How do you get a small helical protein to cover a patch of greasy side chains while accommodating the charges and backbone groups around it? That is the problem posed by our target, a CheW-like domain-containing protein from Desulfuromonadales.

Here is the target sequence: MEQLLTFCLGGELYGLEIAHIQEVVEAPPLYTIPRAPAAMPGALNFHGSILPVLDLAAFLDFAPGKRDARVLVLSPAVAHLALAVTALRGVVPFAPESLLPTREEQTRESCIRAVLTQGREMINLLDLKTLLGRLESL

And here is our starting design, a minibinder of 90 residues: NVMRRVDAIVEDFERKAAATGGDPEAIRRLQREHGERILAIVENEPDPRILFRIIRRTAGIFSNPEMLQALIDFLESADRRVEEEERRNQ

This is the structural model for those sequences.
Amino acid sequence: MEQLLTFCLGGELYGLEIAHIQEVVEAPPLYTIPRAPAAMPGALNFHGSILPVLDLAAFLDFAPGKRDARVLVLSPAVAHLALAVTALRGVVPFAPESLLPTREEQTRESCIRAVLTQGREMINLLDLKTLLGRLESL
Amino acid sequence: NVMRRVDAIVEDFERKAAATGGDPEAIRRLQREHGERILAIVENEPDPRILFRIIRRTAGIFSNPEMLQALIDFLESADRRVEEEERRNQ
Repeated sequence: MEQLLTFCLGGELYGLEIAHIQEVVEAPPLYTIPRAPAAMPGALNFHGSILPVLDLAAFLDFAPGKRDARVLVLSPAVAHLALAVTALRGVVPFAPESLLPTREEQTRESCIRAVLTQGREMINLLDLKTLLGRLESL
Repeated sequence: NVMRRVDAIVEDFERKAAATGGDPEAIRRLQREHGERILAIVENEPDPRILFRIIRRTAGIFSNPEMLQALIDFLESADRRVEEEERRNQ
């Protein structure tokens, strides 16, 4: 049984596989990157390494809003990067066969690779490959 | 072609660091040498998106306390300079 960490971006529910997250850091101080857009609130010192932070809601063009003080540090096998979200929710189990894949062109536009229904909620599964590809093209 | 220059510096660092067999003093010397070259590049880079990518790419070089502090000092100084310029232009 795999697990998702769920969170909001704006008013929508998203999830990311726990295996891609190394740590959730509470309210870390951030060093500002000069002239950075809202999607790049700064960088944190994570155990002696500087990791830039990406504000997912701003990066995916959600309306401005609140940002959770907690930051999701990605596994270094994925990227040297941390993510900020609107609000952290919780951890939910899921079976991979229960995912409803999105079409490729929709994935490229939205960074959503699948949808999971849990009770009455729909969880958009974040596609890290697409997200990181957009970062590499900046 | 800033990212190509950065990539070349990081690749050279990674090759030389591997050749040290993990010797901490040799790695610190390489980090200083390569980090100083990276800092010279970032001092002249106005685009925050490129700075974001450089910070991600160079994590291994800036992973000792001396080099980490040097990068932090740069970010703080650059941010103050930008704030001062914006205040003067208003």

The structures are computed rather than measured, and so is every verdict on whether a mutation strengthens, weakens or preserves binding.

The binder presents its third and fourth helices. From helix 3, Phe52 reaches among the target's Ile33, Met40, Pro52, Val53, Leu54 and Leu81, while helix 4 runs from the target's Ile50 to its loop at Tyr31 through Arg35. Every mutation is in the binder, and each round is built on, and compared with, the best design so far.

We begin with Phe52 to Leu, Arg53 to Val, Glu76 to Leu and Asp79 to Thr. Predicted affinity falls sharply, and the variant cannot be placed reliably. Leucine may underfill the ring's hydrophobic site, and valine cannot make Arg53's hydrogen bond to the backbone of target Leu138. But the other two mutations alter residues lying on the target's Tyr31 and Thr32, so we cannot apportion blame.

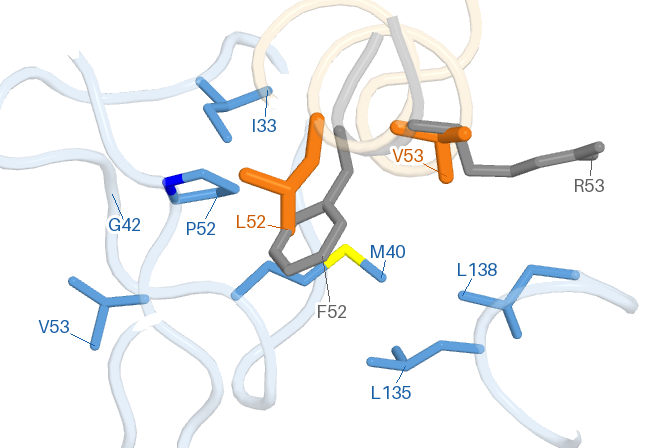
Phe52 to Leu and Arg53 to Val, overlaid on the earlier pose near target Met40 and Leu138, with old side chains gray, new ones orange and target residues blue. These views use one predicted model apiece and draw its polar contacts as dashes; some don't hold up in repeat predictions, and the text doesn't count them.

Round two is Ile55 to Met, which is predicted to bind worse. On helix 3, Ile55 sits against the target's Ile33, Ile50 and Pro52. We have no dependable pose for methionine, but a compact, branched side chain may fit there better than a long, flexible one.

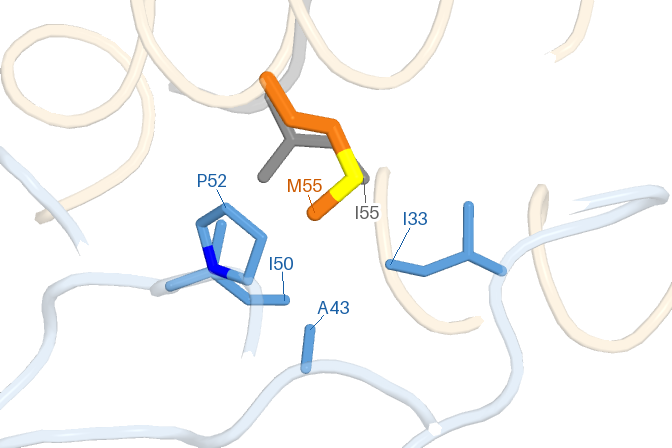
Ile55 to Met, with target Ile33, Ile50 and Pro52.

Next come Leu51 to Phe, Arg53 to Trp, Leu71 to Phe and Ile72 to Met, which together score below the start. Phe71 keeps its contact with target Ile50, and Met72 reaches it too. However, position 51 lets go of target Ile33, position 53 loses its hydrogen bond, and binder Glu76 leaves target Tyr31. Bigger side chains need not bring closer packing.

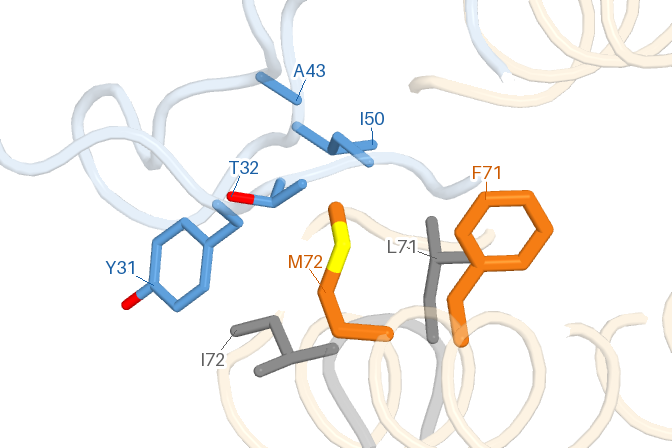
Ile72 to Met and Leu71 to Phe, beside target Tyr31 and Ile50.

Round four, Phe52 to Val, is predicted to be strongly deleterious. No trustworthy pose emerges, but here the mutation stands alone. Valine is still hydrophobic, so what is missing is probably the ring's reach and broad surface.

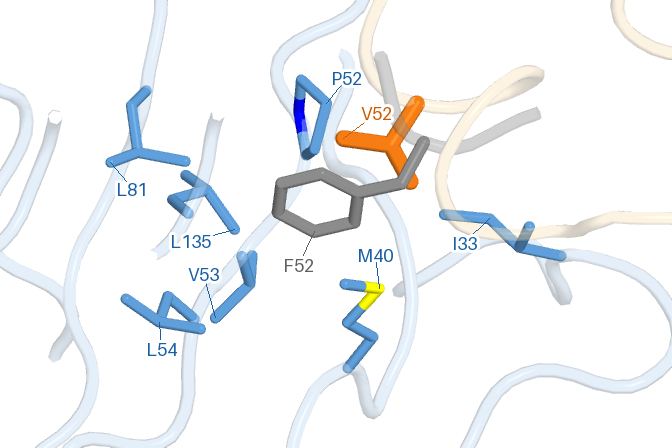
Phe52 to Val, among target Ile33, Met40, Pro52 and Leu81.

With Leu51 to Asp and Ile72 to Phe, predicted affinity falls steeply. The original residues touch target Ile33 and Tyr31, respectively, and the new contacts are uncertain. Burying a carboxylate against isoleucine would be costly, though the added ring could also contribute.

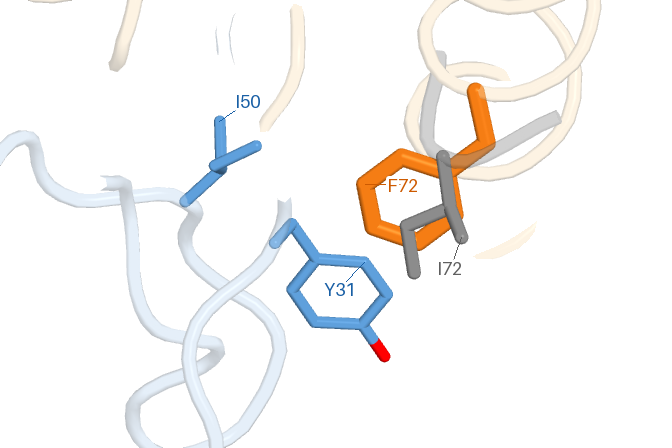
Ile72 to Phe, near target Tyr31 and Ile50.

Round six, Leu68 to Ala, scores far above the start and becomes the best design so far. On helix 4, leucine touches the target's Gly48 and Ile50, whereas alanine touches only Ile50. Perhaps leucine's particular shape sits awkwardly here, although the contacts alone do not explain so large a gain.

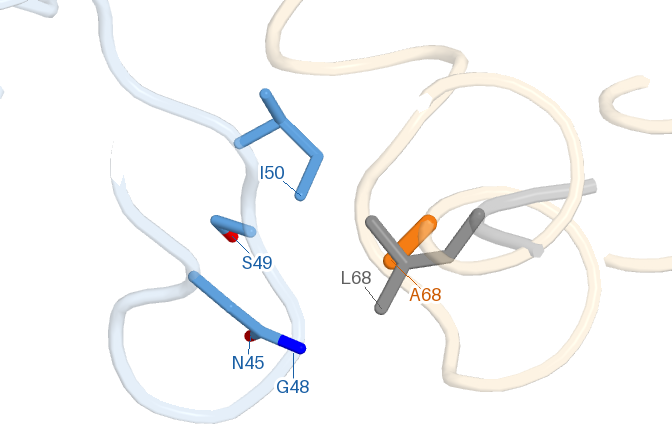
Leu68 to Ala, facing target Gly48 and Ile50.

Now take Gly60 to Pro with Asp79 to Thr. Predicted affinity rises, and we carry both forward. Proline meets target His80, where glycine had no steady partner, and threonine keeps the contact with target Thr32. Nearby, binder Phe62 gains a backbone hydrogen bond with target Ile50, and binder Ser63 meets target Ser49. Proline may help organize this stretch, but its effect is not separated from threonine's.

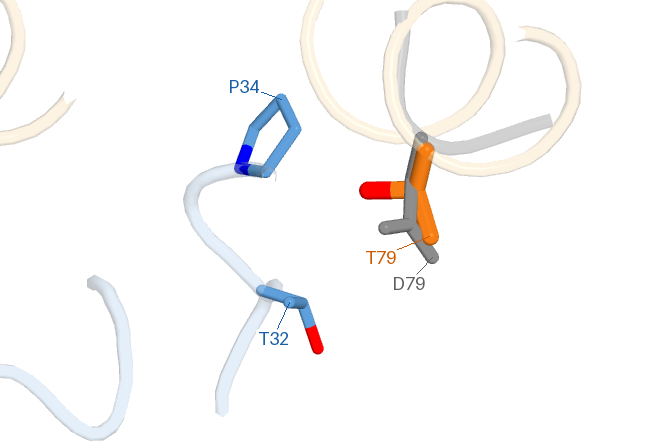
Asp79 to Thr, beside target Thr32 and Pro34.

Round eight pairs Leu51 to Lys with Phe52 to Arg, and is predicted to bind far worse. Both original residues lie on target Ile33, and their replacements yield no reliable pose. Presumably this greasy surface cannot repay the cost of stripping water from two charges.

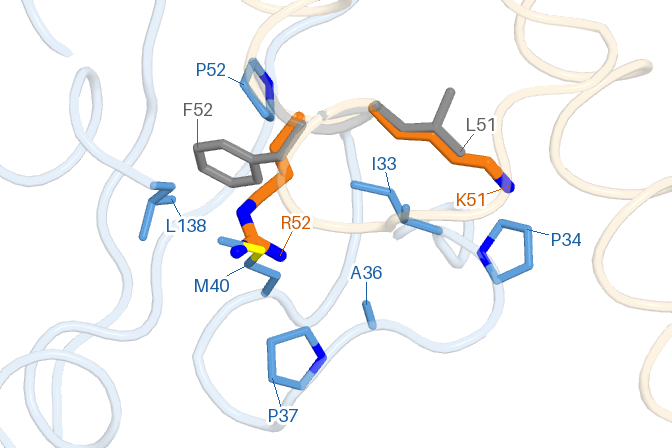
Phe52 to Arg and Leu51 to Lys, superimposed on the earlier pose by target Ile33 and Met40.

Phe62 to Pro, Leu71 to Phe, Leu75 to Pro and Thr79 to Tyr together score far below the best design so far. The binding geometry is unresolved, but proline has no backbone NH. It could disturb the hydrogen bond from position 62 to target Ile50, or distort helix 4 where Leu75 meets target Ile33.

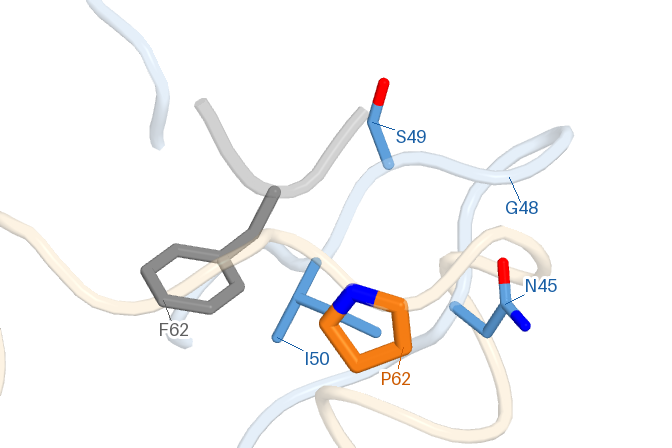
Phe62 to Pro, laid over the earlier pose near target Gly48, Ser49 and Ile50.

In round ten, Phe52 to Leu and Ile72 to Gln bring a large fall in predicted affinity. Again we cannot place the variant with confidence. Shrinking the ring may matter, as may putting a polar amide where Ile72 rests on target Tyr31 and Ile50.

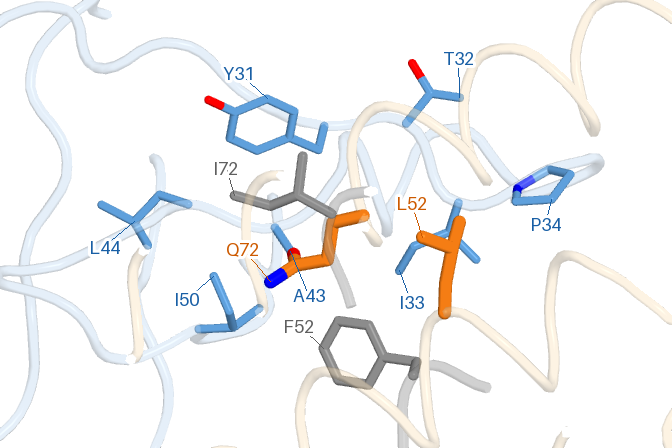
Phe52 to Leu and Ile72 to Gln, overlaid on the earlier pose with target Tyr31, Ile33 and Ile50.

Pro46 to Arg is predicted to be neutral, and is not kept. This loop proline has no steady target contact. Arginine brings a like charge near target Arg35, apparently at little cost, perhaps because water screens it.

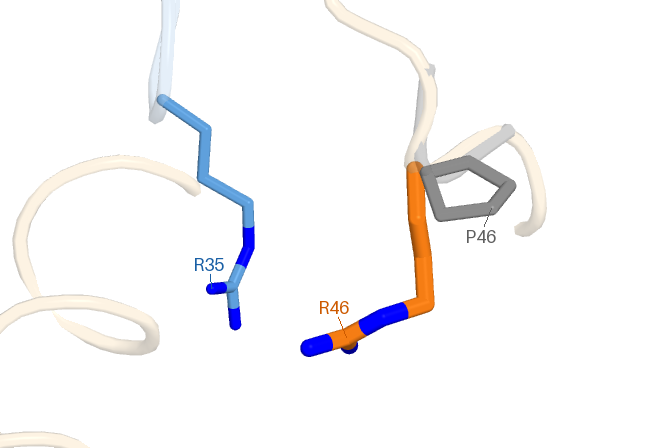
Pro46 to Arg, near target Arg35.

Round twelve combines Ala17 to Val, Asn44 to Ser, Pro60 to Gly and Ser63 to Arg, and predicted affinity falls. The first two positions stay off the interface. Arg63 trades serine's contact with target Ser49 for a hydrogen bond to target His80, which Gly60 only grazes. Binder Phe52 gains neighbors, but binder Pro48 and Arg49 lose some. The result fits a useful role for Pro60 without proving it.

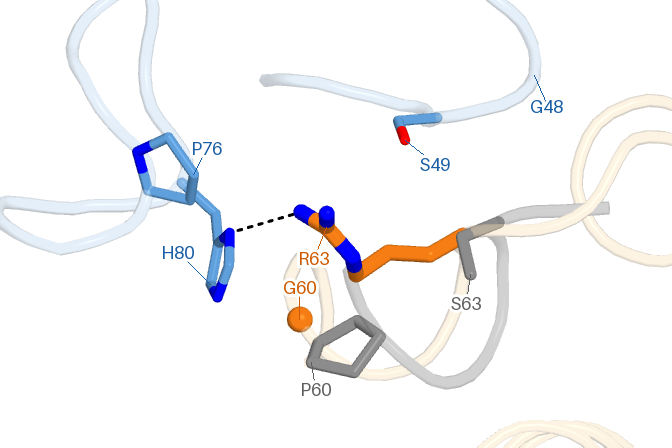
Ser63 to Arg and Pro60 to Gly, with target Ser49 and His80.

Phe52 to Tyr with Ile55 to Met is predicted to be deleterious. Tyrosine gains a hydrogen bond to the backbone of target Val53 but loses target Leu54 and Leu135, while methionine loses target Ile50. Since methionine already scores lower on its own, we cannot say what tyrosine costs, if anything.

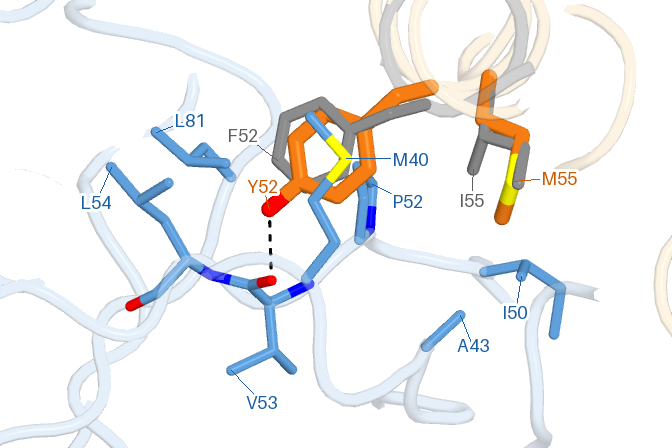
Phe52 to Tyr and Ile55 to Met, by target Ile50, Val53 and Leu54.

Round fourteen brings Val42 to Met, Pro46 to Arg, Arg56 to Gly and Ser63 to Ala. This variant is predicted to bind better, so all four go forward. The contacts offer little explanation. Gly56 gives up a salt bridge with target Glu136, Ala63 only brushes the target, and backbone hydrogen bonds to target Gly48 and Ile50 disappear, although binder Arg53 now leans on that glutamate. Met42 has no steady partner, and Arg46 alone made no clear difference.

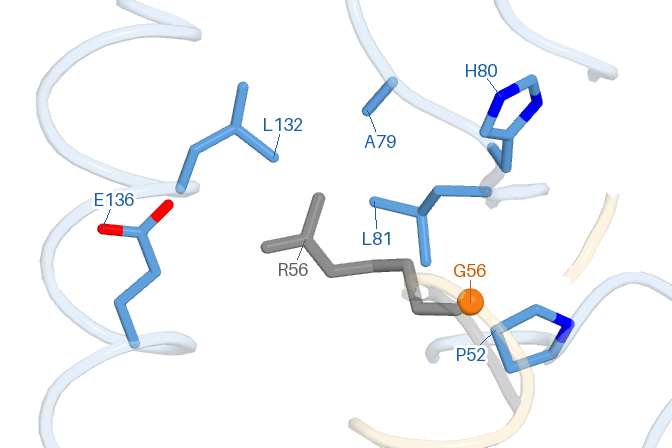
Arg56 to Gly, near target Pro52, His80 and Glu136.

With Arg49 to Met, Phe52 to Val, Phe62 to Asn and Val82 to Trp, predicted affinity falls a long way. Met49 and Trp82 retain the old contacts, and position 62 remains peripheral. Val52, however, no longer reaches the target's Val53, Leu54, Leu81 or Leu135. Given round four, it is the likeliest cause.

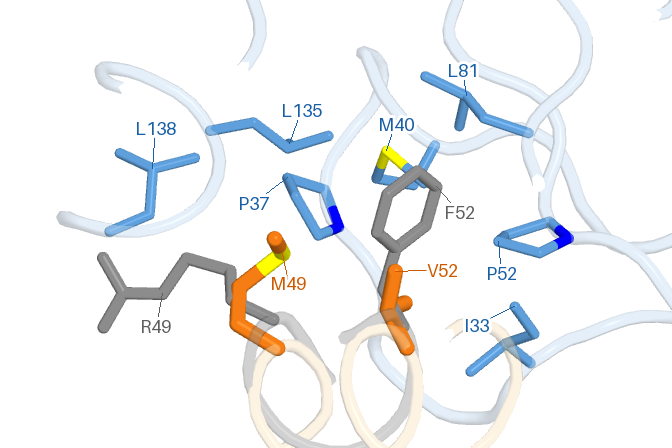
Phe52 to Val and Arg49 to Met, with target Met40, Leu81 and Leu138.

Val82 to Ala scores level with the best design so far, so valine stays. Alanine loses target Pro34 but still touches target Arg35, suggesting that this end of helix 4 needs little bulk.

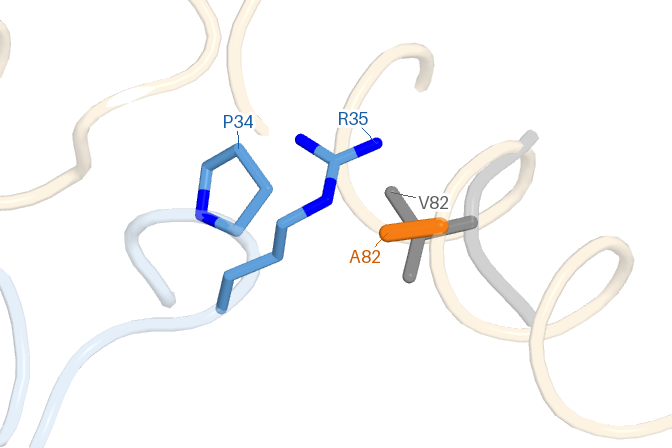
Val82 to Ala, beside target Pro34 and Arg35.

Round seventeen tries Phe52 to Asn, Gly56 to Pro, Ala63 to Thr and Leu75 to Phe, and is predicted to bind much worse. No convincing pose results. Of the residues replaced, only Phe52 is well packed against the target, so a small polar amide there is suspect, though proline may also bend helix 3.

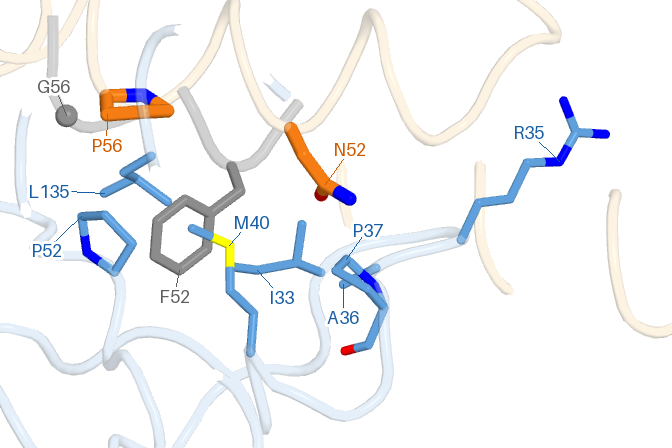
Phe52 to Asn and Gly56 to Pro, superimposed on the earlier pose near target Ile33, Met40 and Pro52.

Arg46 to Thr with Ala59 to Leu leaves predicted affinity about unchanged, and neither is kept. Threonine removes the like charge near target Arg35. Leucine extends from target His80 to the target's Ser49 and Leu51, but binder Pro60 loses that histidine, so gains and losses may cancel.

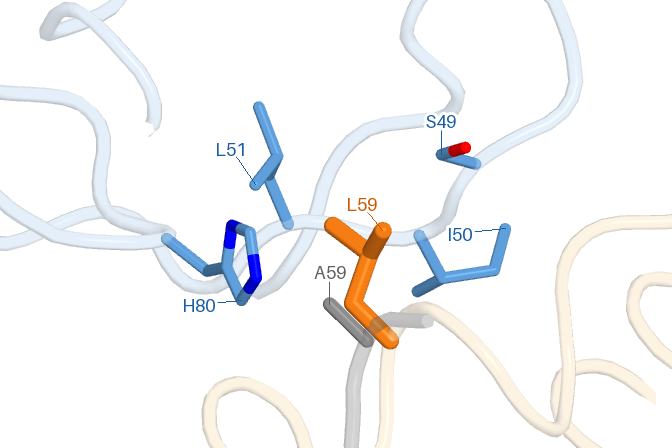
Ala59 to Leu, with target Ser49, Leu51 and His80.

Round nineteen, Ala68 to Lys, is predicted to be neutral, and alanine remains. Lysine keeps target Ile50 and regains target Gly48, the same partners leucine had. Size alone therefore seems not to be leucine's problem; a flexible, unbranched chain may adapt where a branched one cannot.

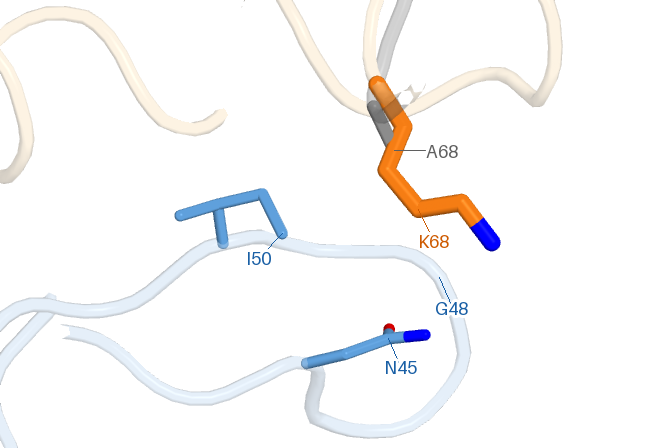
Ala68 to Lys, facing target Gly48 and Ile50.

The best design overall comes from round fourteen and is predicted to bind far better than the start, with a confidently modelled interface. It carries Val42 to Met, Pro46 to Arg, Arg56 to Gly, Gly60 to Pro, Ser63 to Ala, Leu68 to Ala and Asp79 to Thr.

Here is its sequence: NVMRRVDAIVEDFERKAAATGGDPEAIRRLQREHGERILAIMENERDPRILFRIIGRTAPIFANPEMAQALIDFLESATRRVEEEERRNQ

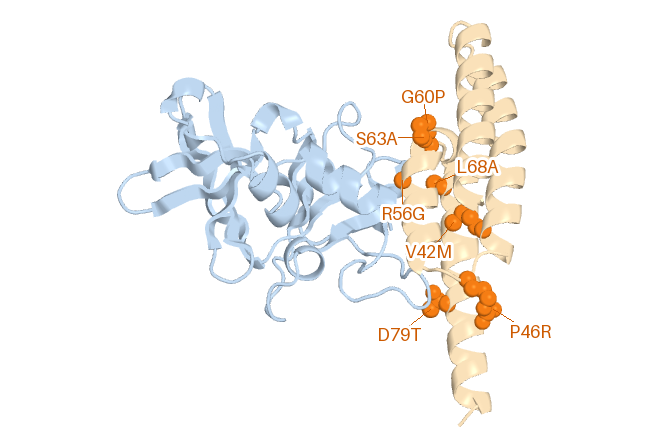
The whole final complex, with the target pale blue, the binder pale orange and side chains that differ from the start as orange spheres.

So what does this target want? The predictions favor a hydrophobic face on helix 3, centered on Phe52, with branched Ile55 beside it and, less certainly, the binder's Leu51. On helix 4, they favor alanine or lysine over leucine at position 68, while Leu71 and Ile72 cover target Ile50. Pro60, against target His80, and Thr79 are favored as a pair. At the rim, binder Arg53 hydrogen-bonds to the target's backbone and binder Glu85 pairs with target Arg35, though neither is tested alone. Positions 46, 59 and 82 look tolerant, and the salt bridge from position 56 appears dispensable. Above all, the predictions argue against shrinking Phe52. They also disfavor methionine at 55 and, on the evidence of combined mutations, charges at 51 and 52 or prolines at 56, 62 and 75.